Student: The target is the sulfurtransferase complex subunit TusC from Oceanospirillales: MMSEQRILIIVRHPPIGSSWVREALEAALVGAALGQSISLLFMGEGVLALLPDQQTGPLGQKGTGAMIDVLPLYDIEQIHVDQESLERLGLRQEQLNCETRLASPVNLITQHDLVLNF

The starting binder is a nanobody, numbered sequentially like the target: QVKLEESGGGSVQTGGSLRLTCAASGRTSSIDIMGWFRQAPGKEREFVSGIEWSDGTTGYADSVKGRFTISRDNAKNTVDLQMNSLKPEDTAIYYCAAFDLSVPINFFSDANYWGQGTQVTVSS

A model of the two together, with the target as the first chain:
Amino acid sequence: MMSEQRILIIVRHPPIGSSWVREALEAALVGAALGQSISLLFMGEGVLALLPDQQTGPLGQKGTGAMIDVLPLYDIEQIHVDQESLERLGLRQEQLNCETRLASPVNLITQHDLVLNF
Amino acid sequence: QVKLEESGGGSVQTGGSLRLTCAASGRTSSIDIMGWFRQAPGKEREFVSGIEWSDGTTGYADSVKGRFTISRDNAKNTVDLQMNSLKPEDTAIYYCAAFDLSVPINFFSDANYWGQGTQVTVSS
């Protein structure tokens, strides 16, 4: 039986202008499907990925909001957001489109074996 | 490239205090977290304390909470670890460590940058 690794995925890039957020969410879903313990931390401009998705593209393409909505179905329940990042962007936790826990990188990295940064 | 240098180690009796300092030089703008790990003979290196460079948020291992205090001085690029109420179990080599979270992969036990280590010995 393969041992479970505790994997922290940090999302620092904004959801628009690159594929970083989509790639991070894909890694999270694959890791969970392979039986790994997945936690997410959104920080910096990455916290913008947690705002309500107002647009999925001109052809109705799946957006990152839809990927975030399915995380609990893959047993990814440890979704964290950095308080300092929210404050810097003028956001409140209540504005986010999913249930999150406030956390910081220093306290999360100590609880994980591997950190993937996006 | 970041270079880290520790100072302040030494010997002290149980209940005593020591203050460790880590000075960072080089490309310090890449540092997200600085902190301390320790390694006792025959044991794996373990986390002691860390501080986020940008906002000063701190973290502590359970074994040192309430006894150790980490602080930073961004102008000097230094991090201090004030160690109070020292116990023989705190005897170890203490390493300054720095993490760069902009790289694709980090392992918690293998920070991006390490100091040379400074010995702390706590006698009965």

Tutor: Every structure and outcome here is a computed prediction, not a measurement.

Student: What does P104L+N106R, in the binder's CDR3, do in the first round?

Tutor: Predicted binding is much weaker, with no reliable placement of the binder. Originally, P104 and N106 pair backbone to backbone with the target's strand residues N117 and V115, and N106 also hydrogen-bonds to N117. Losing proline's rigidity or adding a long, charged arginine could disturb that pairing.

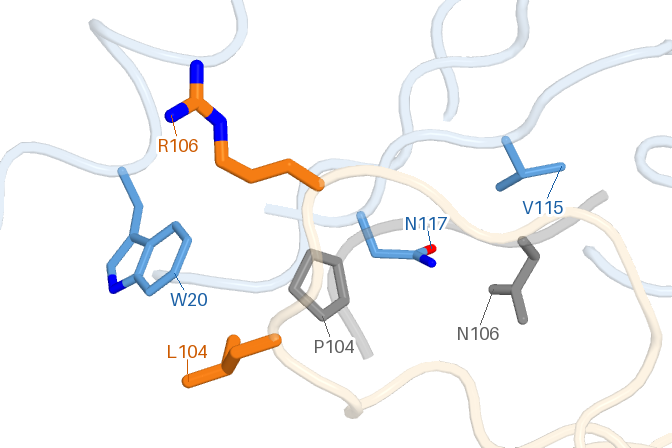
P104L+N106R, overlaid on the earlier pose near target W20, V115 and N117, with old side chains gray, new ones orange and target residues blue. Throughout, dashed lines are the polar contacts of just the one model drawn; a bond that most other predictions lack is treated as absent in the text.

Student: And N106I alone?

Tutor: Computed binding goes down. Isoleucine keeps the backbone bond to target V115 but loses the packing there and the hydrogen bond to target N117, suggesting that asparagine's polar amide matters. Binder D32 also loses its salt bridge to target R12.

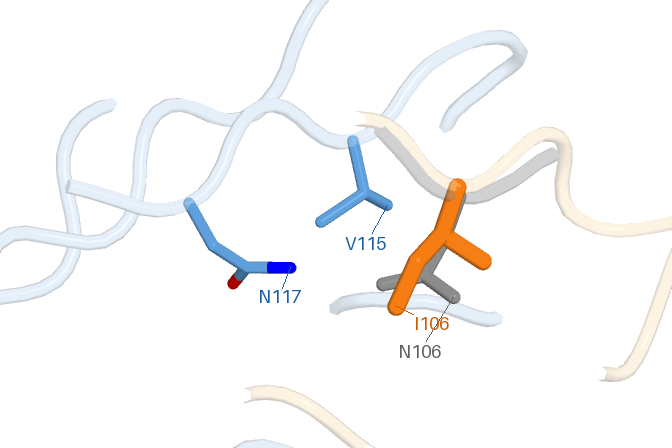
N106I beside target V115 and N117.

Student: What about L101P+F108L, also in CDR3?

Tutor: The predicted effect is strongly negative, and the pose becomes uncertain. Binder L101 has a backbone hydrogen bond to target R12 and rests on P105, while binder F108 covers the target's helix residues I109 and T110. Proline may distort the loop, or leucine may cover too little.

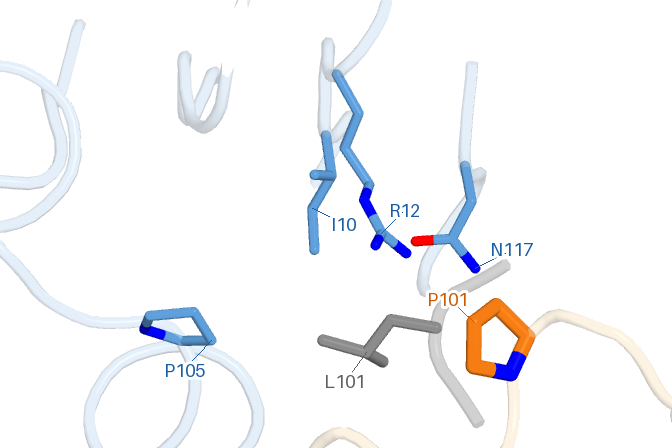
L101P, overlaid on the earlier pose near target I10, R12, P105 and N117.

Student: How does E52N, in CDR2, fare?

Tutor: The modelled interaction gets much weaker, leaving no trustworthy pose. Although binder E52 lies near the target's like-charged D82, it hydrogen-bonds to target S104 and the V106 backbone, and lies against P105 and V106. Backbone amides at the start of a helix welcome a carboxylate, and the shorter, neutral asparagine probably substitutes poorly.

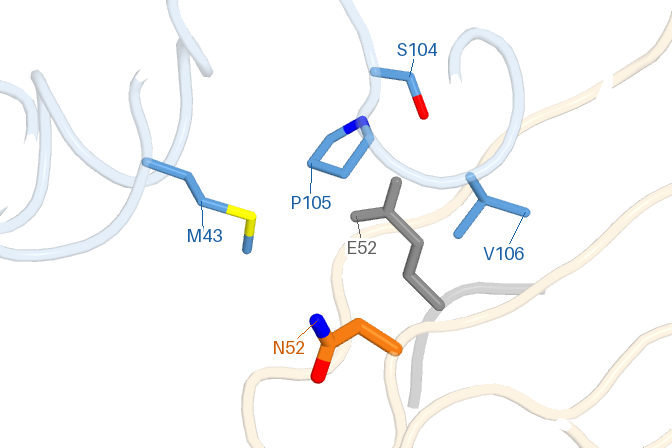
E52N among target M43, S104, P105 and V106.

Student: Then I51M+E52M?

Tutor: This is predicted to be very harmful, with no convincing complex. Binder I51 only grazes target V106. Methionine at 52 has roughly glutamate's reach but lacks its oxygens, so lost hydrogen bonds are a plausible cause, though I51M may contribute.

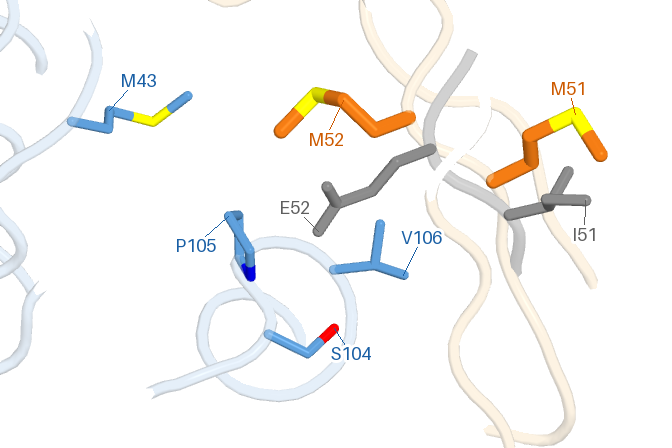
I51M+E52M near target M43, S104, P105 and V106.

Student: What happens with G59R+F99R?

Tutor: Computed binding drops sharply, and the binder has no settled position. Its G59, in CDR2, is at the edge of contact with target V106 and N107, while F99, in CDR3, leans on target I109. Either arginine could bring unwelcome bulk and charge to a largely nonpolar patch.

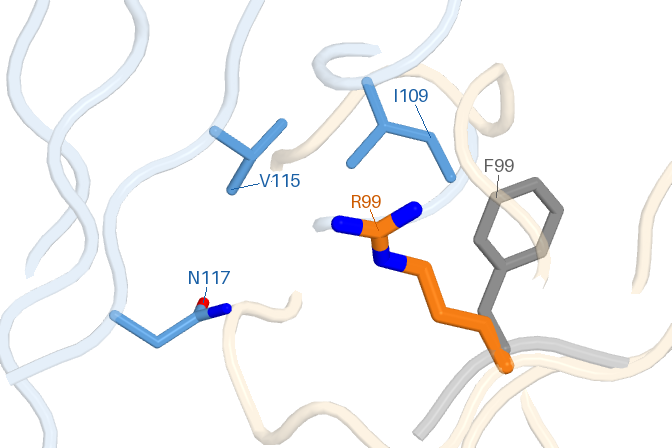
F99R, overlaid on the earlier pose near target I109, V115 and N117.

Student: And E52D?

Tutor: Predicted binding is far weaker, and no dependable pose emerges. Aspartate keeps the charge but is one carbon shorter, so glutamate's reach toward target S104 and V106 seems to matter.

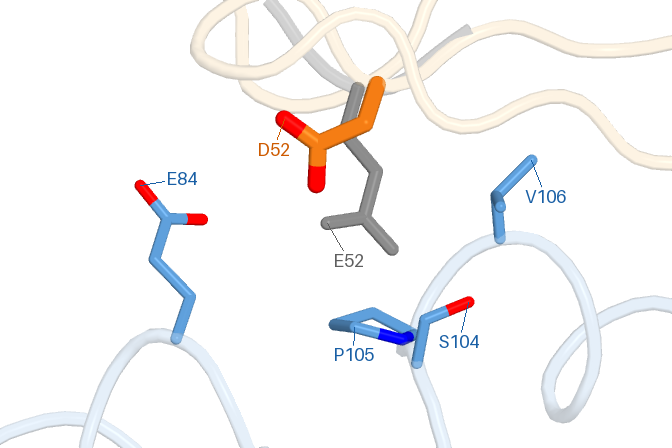
E52D near target E84, S104, P105 and V106.

Student: What comes of G59A+V103H?

Tutor: The modelled interaction gets stronger, and this becomes the working design. Alanine's methyl group meets target V106 and N107, which glycine hardly reaches. In CDR3, H103 keeps valine's backbone bond to target N117, and binder L101 gains one there while leaving target P105. Filling the gap at 59 may help, but neither mutation appears alone.

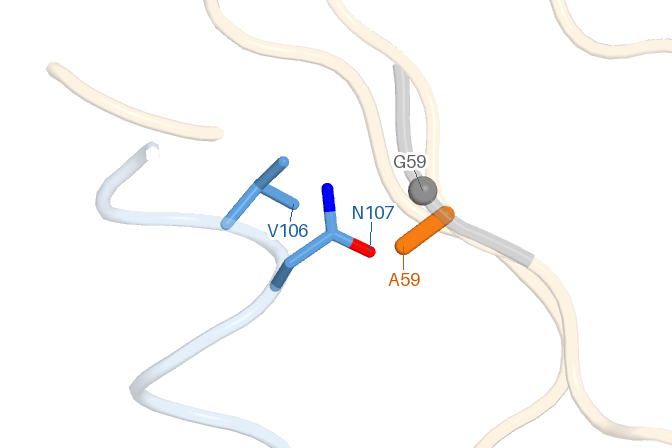
G59A beside target V106 and N107.

Student: How about D32W+E52V on that design?

Tutor: The predicted effect is heavily negative, with no credible pose to inspect. Tryptophan in CDR1 cannot make D32's salt bridge to target R12, and valine cannot make E52's side-chain hydrogen bonds. Either loss might be enough.

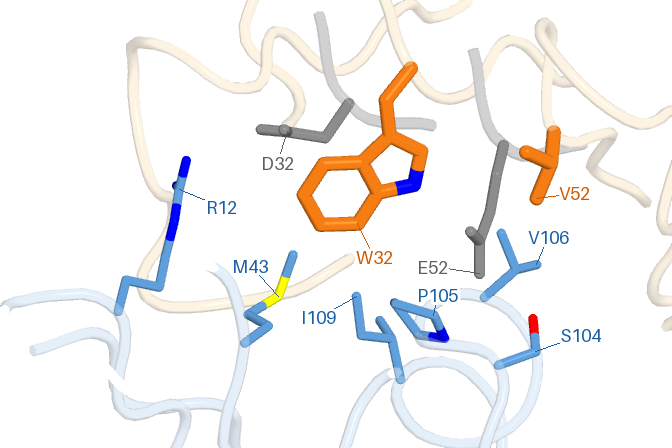
D32W+E52V near target R12, M43, S104, P105, V106 and I109.

Student: And F99M+F108W?

Tutor: Computed binding goes down a long way. Both new side chains retain their predecessors' partners, M99 on target I109 and W108 on target I109 and T110. However, binder I33 loses touch with I109 and the D32 salt bridge disappears, so the altered shapes may shift CDR1.

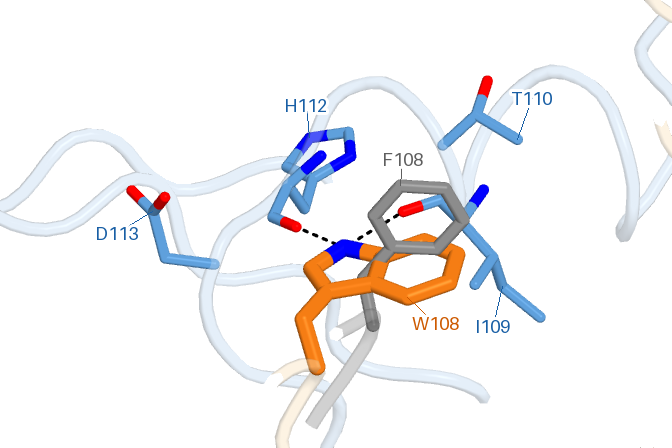
F108W beside target I109, T110, H112 and D113.

Student: What does T57P do in CDR2?

Tutor: It is predicted to be helpful and joins the working design. Threonine sits against target V106, whereas proline sits against target S104, and binder D55 gains a salt bridge to target R88. Proline restricts the backbone, which may hold the loop in a favorable shape.

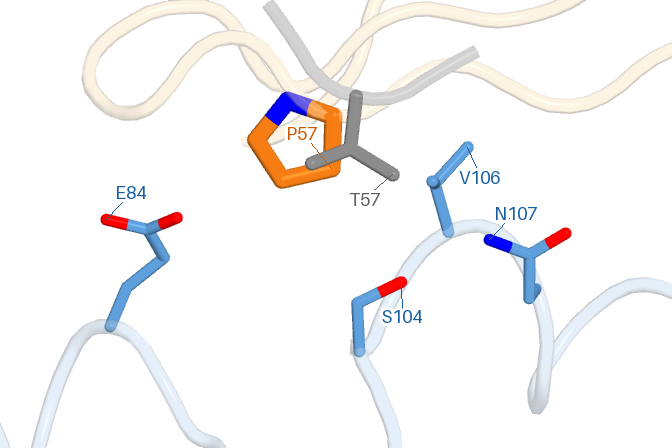
T57P near target E84, S104, V106 and N107.

Student: What about E52D+F108L now?

Tutor: Predicted binding is weaker. Binder D52 still bonds to the target's V106 backbone but loses P105, L108 keeps target T110 but loses I109, and the bridge to target R88 goes. Both smaller side chains seem to cover less of the helix. The contacts don't explain why this drop is milder than for E52D alone, though the background now differs.

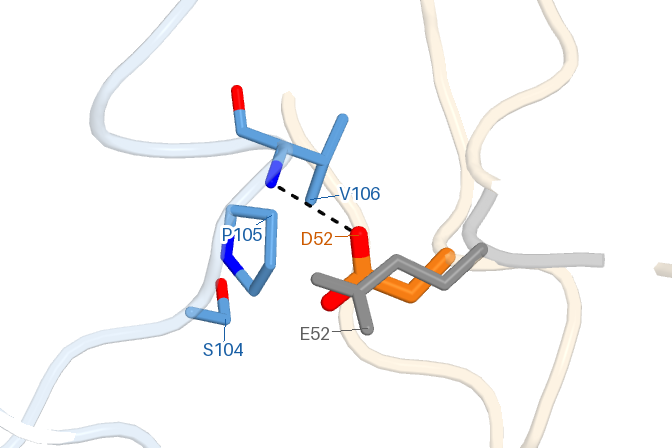
E52D beside target S104, P105 and V106.

Student: And P57L+L101Y?

Tutor: The modelled interaction gets far weaker. Binder L57 only skims target S104, and the R88 bridge is lost. Binder Y101 adds packing with target R12, M43 and P105 but gives up the backbone bond to N117, while binder F99 comes away from target I109. A looser CDR2 or a crowded CDR3 could be responsible.

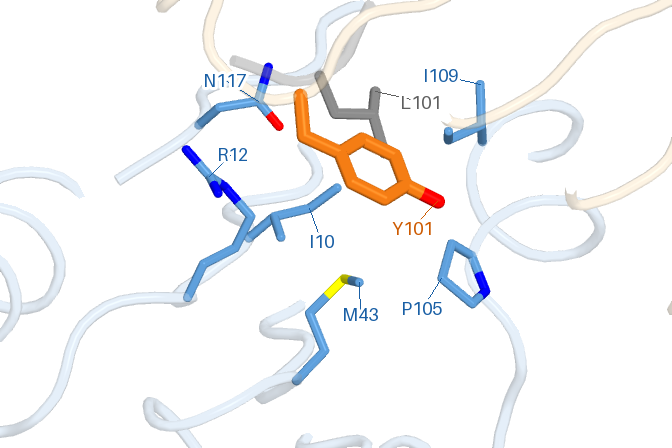
L101Y among target I10, R12, M43, P105, I109 and N117.

Student: How does N106F turn out?

Tutor: It is predicted to be very harmful. Phenylalanine preserves both the backbone bond and the packing with target V115 but, like isoleucine, loses the hydrogen bond to target N117. That shared loss suggests nonpolar contact cannot replace the amide.

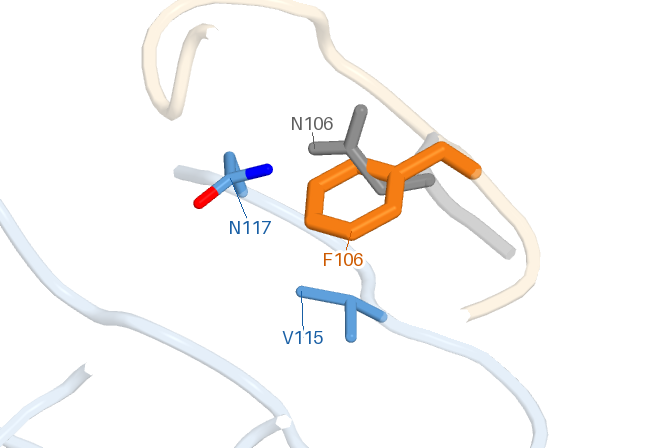
N106F beside target V115 and N117.

Student: What about G50L+A59E, in CDR2?

Tutor: Computed binding goes up, and both mutations enter the working design. Leucine presses against target V106, which glycine only brushes. Glutamate keeps alanine's contacts and adds a hydrogen bond to target N107, although binder T58 loses its backbone bond there. Fuller packing and the new bond may both contribute.

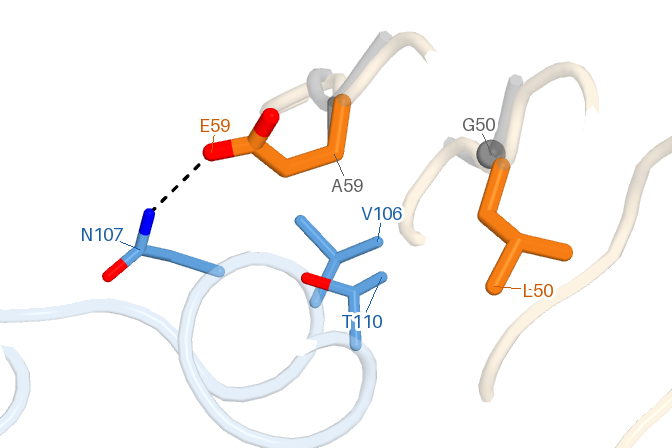
G50L+A59E beside target V106, N107 and T110.

Student: Which design is best overall?

Tutor: That one, carrying G50L+T57P+G59E+V103H relative to the start. Its predicted binding is much stronger than the starting design's, and its modelled interface is confident.

Its sequence is: QVKLEESGGGSVQTGGSLRLTCAASGRTSSIDIMGWFRQAPGKEREFVSLIEWSDGPTEYADSVKGRFTISRDNAKNTVDLQMNSLKPEDTAIYYCAAFDLSHPINFFSDANYWGQGTQVTVSS

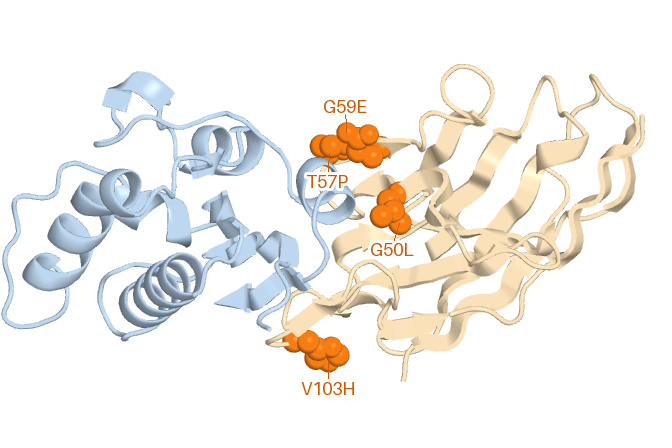
The final complex, with the target pale blue, the binder pale orange and side chains that differ from the start as orange spheres.

Student: So what does this target want from a binder?

Tutor: The predictions favor gripping a strand and a helix together. Along the target's V115 to N117 strand, they favor CDR3 backbone pairing, with asparagine at binder 106 rather than a hydrophobic residue.

On the target's P105 to T110 helix, they favor nonpolar cover from binder I33, F47, L50, F99 and F108, plus glutamate at 52 to hydrogen-bond at the helix's start. Binder 59 accommodates alanine or a glutamate that bonds to target N107. At the edges, they favor proline at binder 57, with binder D32 and D55 facing target R12 and R88.

Avoid shortening or neutralizing binder E52, or replacing the amide of binder N106. Be wary of changing binder F99, L101, P104 and F108 too, although that evidence comes only from paired mutations.